Q: What is the target, and where is the binding site?

A: It is a bacterial DUF5615 domain-containing protein. The site spans a helix with hydrophobic and acidic side chains, neighbouring strands and loops, and the end of the chain.

Q: Here is the target: MIKFLADENFNNQIVRGILRQNPDIDLVRVQDVNLSGFDDPTVLDWAAKQERIVLTHDVATMITFAYQRIQVGLSMPGLFEVSRRVPVGLAIEEIILIAECSLEGEWEGQVRFLPLR

And the starting binder: MSVREIALEVFVKIKDELEKAGFSKDDIYYQLLIAAKSLIKYFGKDFKKKIKEAYLEVREQVQ

How do they meet?

A: The binder's second and third helices cover the site. Residue numbers up to 63 here belong to the binder, and those from 80 upward to the target. All structures and outcomes are computed predictions, unverified by measurement. Each variant is compared with the reference, the best design so far, initially the starting binder.

Q: Evaluate Y55I: better binder, worse binder, or equivalent?

A: Worse, by prediction. Tyr55, on the third helix, lies against target Cys101. Isoleucine keeps that contact, but binder Leu33 loses its own with Cys101. A branched side chain may fit here less well than a flat ring.

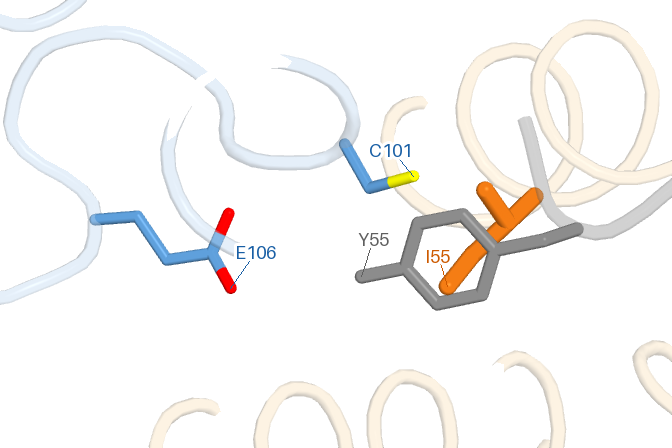
Y55I beside target Cys101 and Glu106, with the old side chain gray, the new one orange and target residues blue. The close-ups each come from a single predicted structure, whose polar contacts are dashed; the text goes by what most predictions agree on, which may be fewer bonds.

Q: Is binding preserved, improved, or reduced following K37D?

A: Greatly reduced in the model. Lys37, on the second helix, forms a salt bridge with target Glu94 and a hydrogen bond to the Leu116 backbone. The variant has no reliable pose, probably because aspartate supplies neither interaction and would repel Glu94.

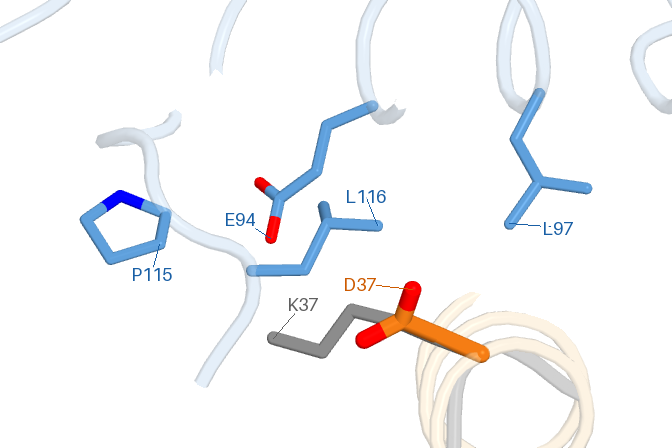
K37D laid onto the earlier pose, near target Glu94, Leu97 and Leu116.

Q: Does Y55F make this a weaker binder?

A: Not weaker, just equivalent in the prediction. Phenylalanine still rests on target Cys101, so the tyrosine hydroxyl seems dispensable. The reference stays.

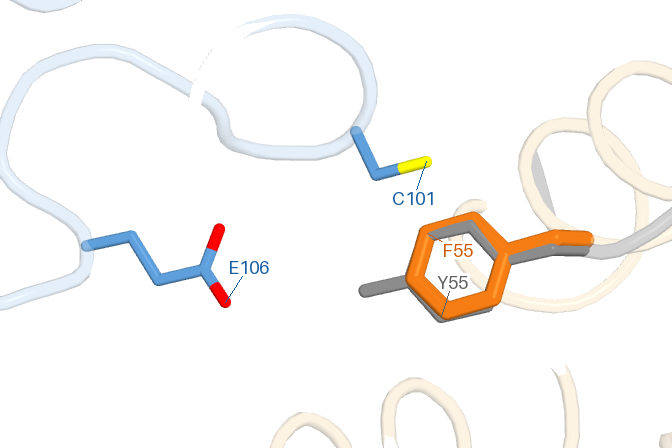
Y55F beside target Cys101 and Glu106.

Q: Evaluate D26I+K45A+Y55R: better, worse, or equivalent?

A: A worse binder, as modelled. The pose shifts, and position 26 trades target Gln110 for Leu116. Arg55 gains a salt bridge to Glu106 and a hydrogen bond to the Cys101 backbone, but Ala45 gives up lysine's bridge to Glu93. No single substitution can be blamed.

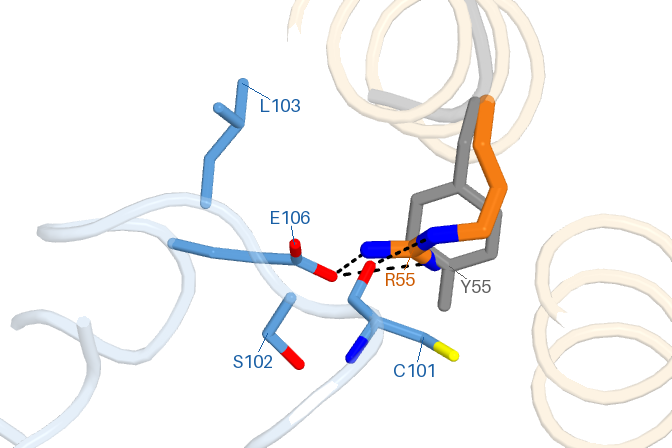
Y55R near target Cys101, Leu103 and Glu106, with the old binder laid onto the new pose.

Q: Is binding preserved, improved, or reduced after R59K?

A: Predicted binding is sharply reduced. Arg59, on the third helix, hydrogen-bonds to the target's Cys101 backbone, touches Leu103 and pairs with Glu106. Lysine does all of this too. Some contacts change elsewhere, including loss of the bridge from Asp27 to target Arg112, but they do not clearly explain the drop.

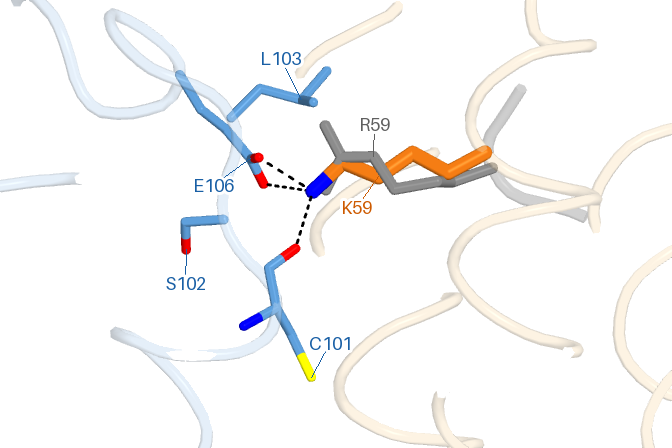
R59K beside target Cys101, Leu103 and Glu106.

Q: Would R59V weaken the binder?

A: Yes, it is predicted to be much weaker. Valine still touches target Leu103, but its short, nonpolar side chain offers neither the hydrogen bond nor the salt bridge.

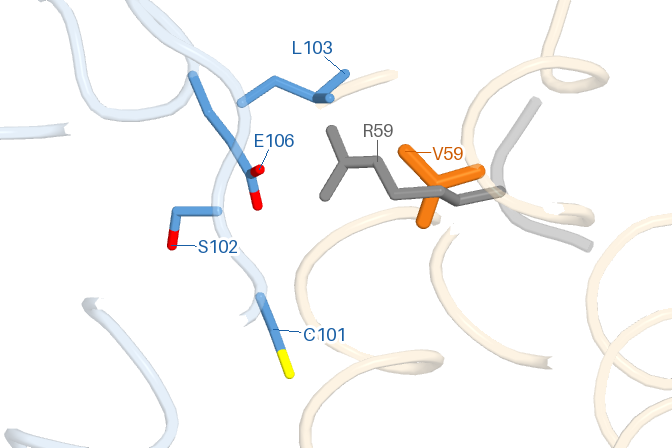
R59V beside target Cys101, Leu103 and Glu106.

Q: Evaluate L56S: better, worse, or equivalent?

A: Far worse, by prediction. Leu56, on the third helix, covers target Cys101. Serine touches Leu103 instead, and the pose shifts, taking Tyr30 off target Trp107. Leucine's nonpolar bulk probably helps seat the binder.

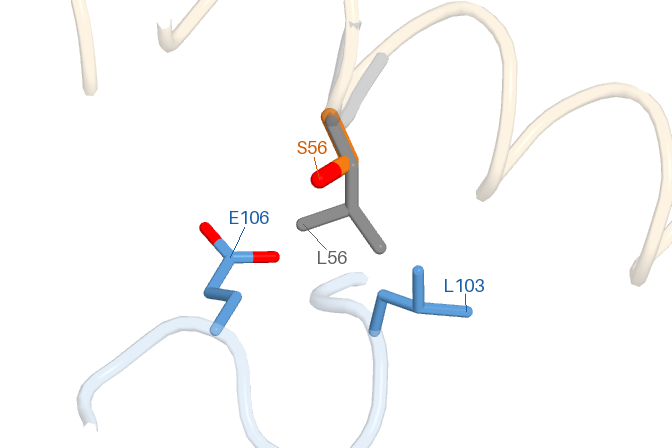
L56S near target Leu103 and Glu106, with the old binder laid onto the new pose.

Q: Is binding preserved, improved, or reduced with R59L?

A: Greatly reduced in the model, which finds no convincing pose. Leucine cannot replace arginine's polar links to target Cys101 and Glu106, which may be part of the reason.

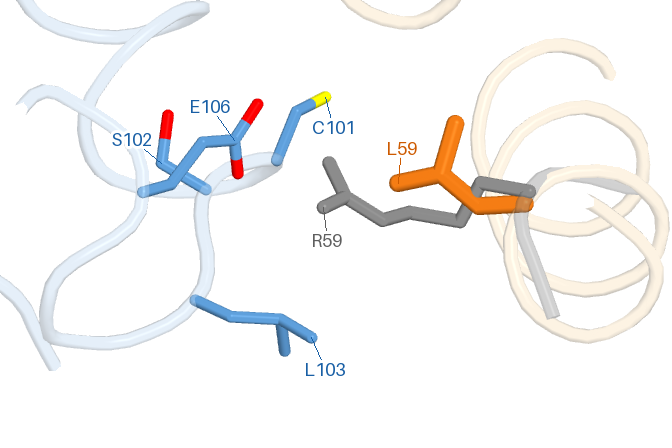
R59L laid onto the earlier pose, near target Cys101, Leu103 and Glu106.

Q: Does K52I make the binder weaker?

A: Not weaker; stronger, in fact, by prediction. Lys52, on the third helix, lies across target Leu97 and Cys101 and pairs with Glu100. Isoleucine gives up the salt bridge but keeps both nonpolar contacts, while Tyr55 gains a hydrogen bond to the Cys101 backbone. This patch apparently suits a hydrocarbon better than a charge. K52I becomes the reference.

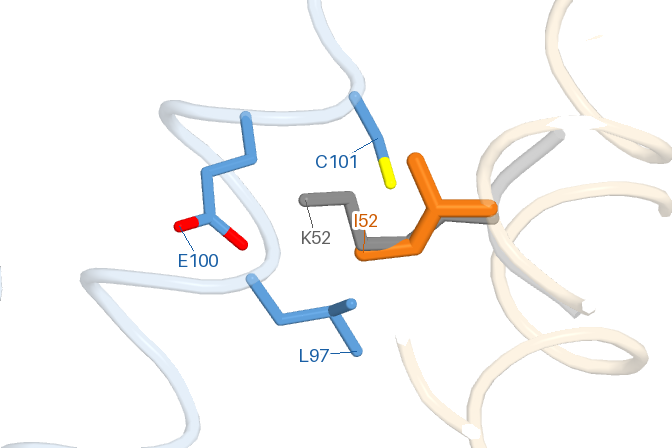
K52I beside target Leu97, Glu100 and Cys101.

Q: Evaluate L33A: better, worse, or equivalent?

A: Predicted to be far worse. Leu33, on the second helix, nestles among target Leu97, Cys101, Trp107 and Leu116. With alanine no dependable pose emerges, probably because a methyl group leaves this hydrophobic centre unfilled.

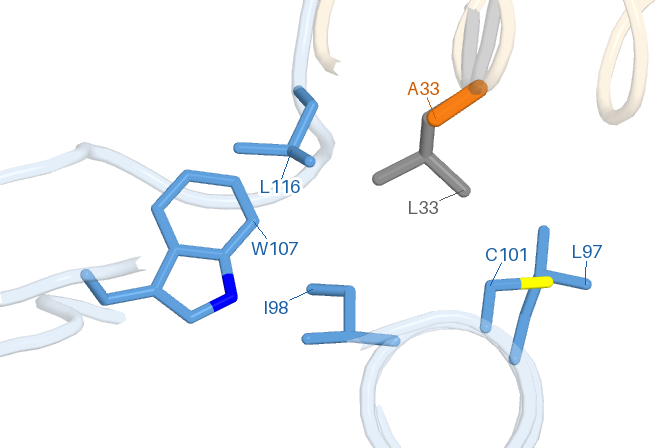
L33A laid onto the earlier pose, among target Leu97, Cys101, Trp107 and Leu116.

Q: Is binding preserved, improved, or reduced following L33F?

A: Reduced, as modelled. Phenylalanine reaches target Ile98, but both it and Tyr30 lose touch with Trp107. Together with the alanine result, this suggests a space sized for leucine.

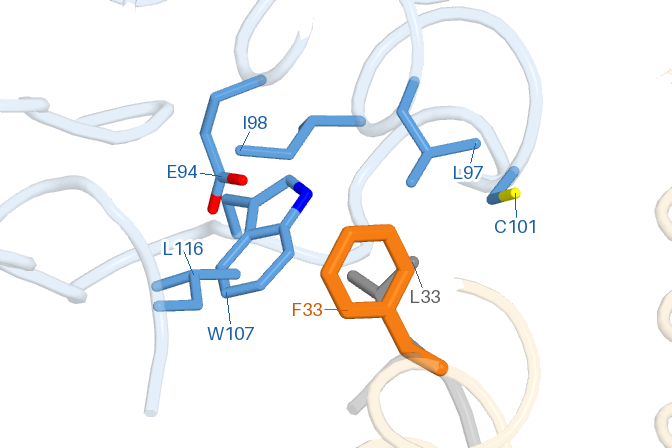
L33F among target Leu97, Ile98, Cys101, Trp107 and Leu116.

Q: Is the binder weaker with R59N?

A: Yes, much weaker in the prediction. Asparagine keeps only the contact with target Leu103, and Tyr55 loses its hydrogen bond too. Though polar, asparagine is uncharged and probably too short to stand in for arginine.

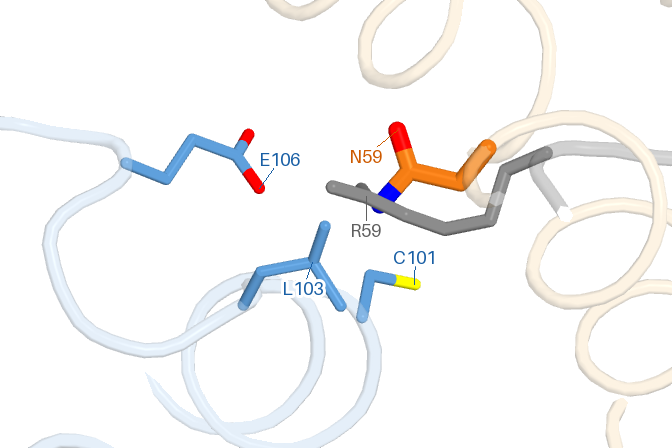
R59N beside target Cys101, Leu103 and Glu106.

Q: Evaluate Y30F+K37R+Y55A: better, worse, or equivalent?

A: Far worse, the model predicts. In a shifted pose, Phe30 lacks tyrosine's hydrogen bond to the target's Arg117 backbone and leaves Trp107. Arg37 misses lysine's links to Glu94 and Leu116, and Ala55 no longer reaches Cys101. Their separate costs are unknown.

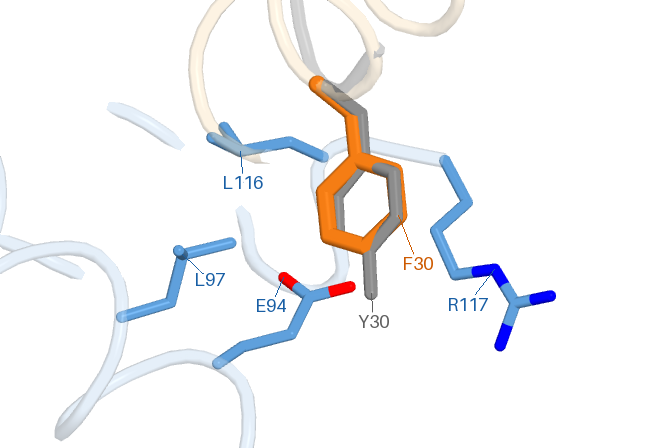
Y30F near target Leu97, Leu116 and Arg117, with the old binder laid onto the new pose.

Q: Is binding preserved, improved, or reduced after I52R+Y55N+R59K?

A: Heavily reduced, by prediction. These third-helix positions all met target Cys101, and none keeps a steady target contact once the pose shifts. Lost nonpolar surface may contribute, but the substitutions cannot be judged separately.

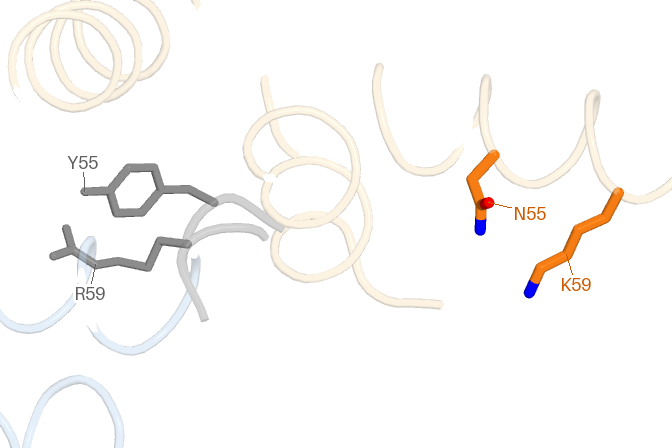
R59K and Y55N, with the old binder laid onto the new pose and no target residue close enough to draw.

Q: Does Q61E weaken binding?

A: No, predicted binding is equivalent. Neither glutamine nor glutamate at this spot near the binder's end steadily touches the target, which probably explains why the charge is tolerated. The reference stays.

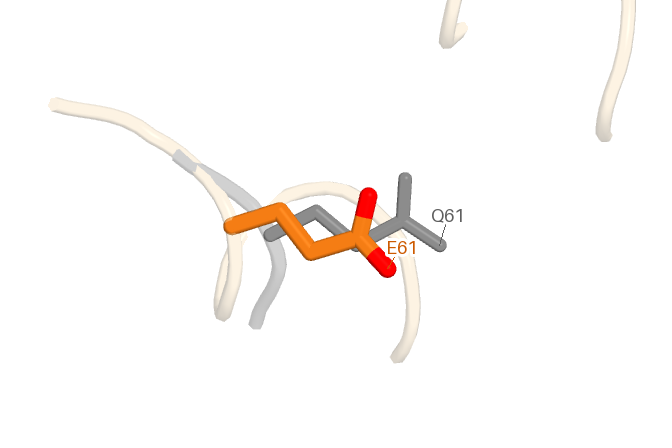
Q61E, with no target residue close enough to draw.

Q: Evaluate I34V+Y55F+R59K: better, worse, or equivalent?

A: A far worse binder in the model. Val34, shorter than isoleucine, keeps target Arg117 but loses Leu116. Phe55 drops the hydrogen bond to Cys101, while Lys59 retains arginine's contacts. R59K was costly alone in the starting design and may contribute, but it is not isolated here.

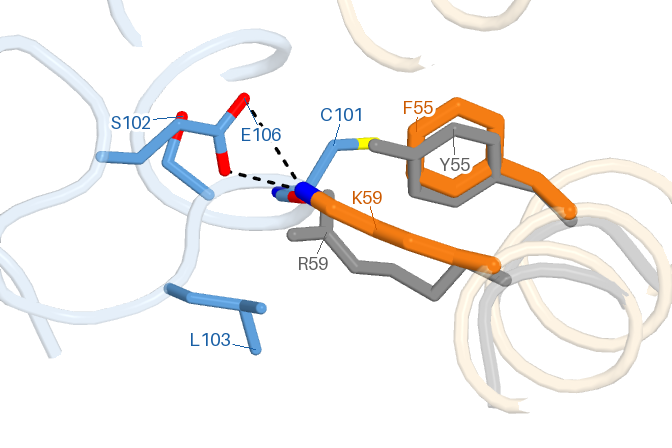
R59K and Y55F beside target Cys101, Leu103 and Glu106.

Q: Is binding preserved, improved, or reduced with K48E?

A: Predicted binding is greatly reduced. Lys48, on the third helix, pairs with target Glu100. Glutamate puts like charges close together, presumably turning attraction into repulsion.

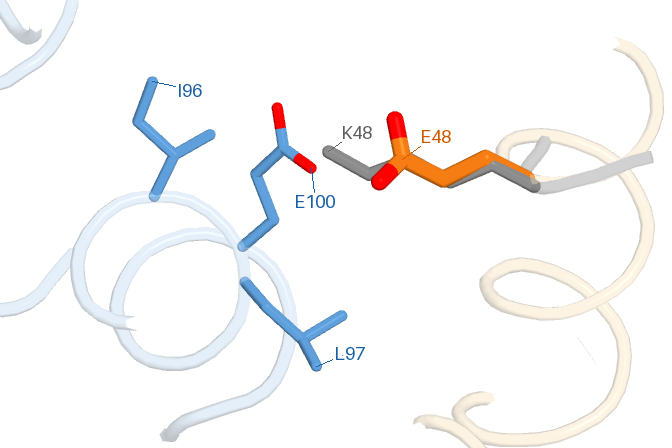
K48E beside target Ile96, Leu97 and Glu100.

Q: Does D26G+Y30W+R59K make this a weaker binder?

A: No, it is predicted to be stronger, and becomes the reference. Asp26 had no steady contact, whereas Gly26 hydrogen-bonds through its backbone to target Arg112. Trp30 gives up tyrosine's hold on Arg117, keeps Trp107, Arg112 and Leu116, and extends to Phe80, Ile98 and Leu114. Lys59 keeps the links to Cys101 and Glu106 but leaves Leu103. The larger ring plausibly fills a hydrophobic pocket, though no variant isolates it. Nor does this show that R59K itself helps.

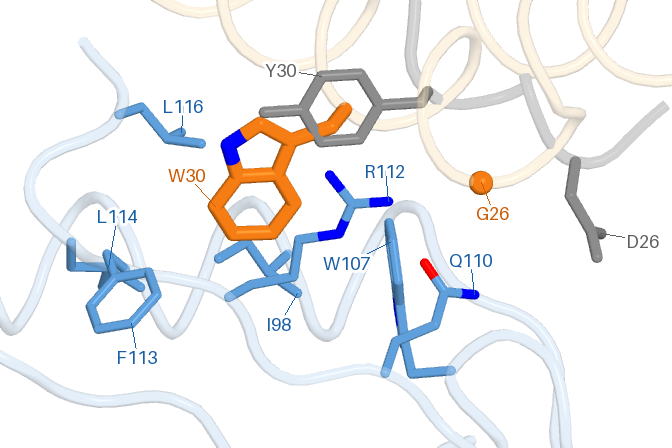
Y30W and D26G near target Ile98, Trp107, Arg112, Leu114 and Leu116.

Q: Which design is best overall?

A: The one carrying D26G+Y30W+K52I+R59K, predicted to bind far better than the start, with a confidently modelled interface.

Its sequence is: MSVREIALEVFVKIKDELEKAGFSKGDIYWQLLIAAKSLIKYFGKDFKKKIIEAYLEVKEQVQ

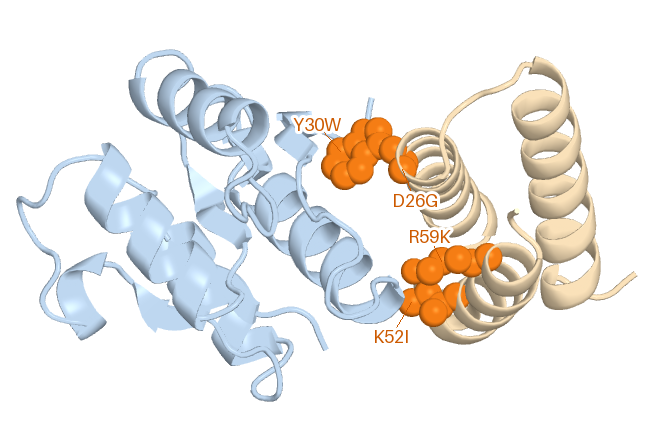
The final complex, with the target pale blue, the binder pale orange and side chains that differ from the start as orange spheres.

Q: What does this target want from a binder?

A: The predictions favor a hydrophobic centre against target Leu97, Ile98, Cys101, Trp107 and Leu116. On the binder, that means leucine at 33 and 56, isoleucine at 52 and an aromatic ring at 55. Tryptophan at 30 and glycine at 26 are supported only in combination with Lys59.

Around that centre, they favor positive charges facing the target's glutamates: Lys37 at Glu94, Lys48 at Glu100, and a long basic side chain at 59 reaching Glu106 and the Cys101 backbone. Arginine is the safer choice there, since lysine fares well only alongside Gly26 and Trp30.

They disfavor acids at 37 or 48, a much smaller or bulkier residue at 33, a small polar one at 56, and uncharged side chains at 59.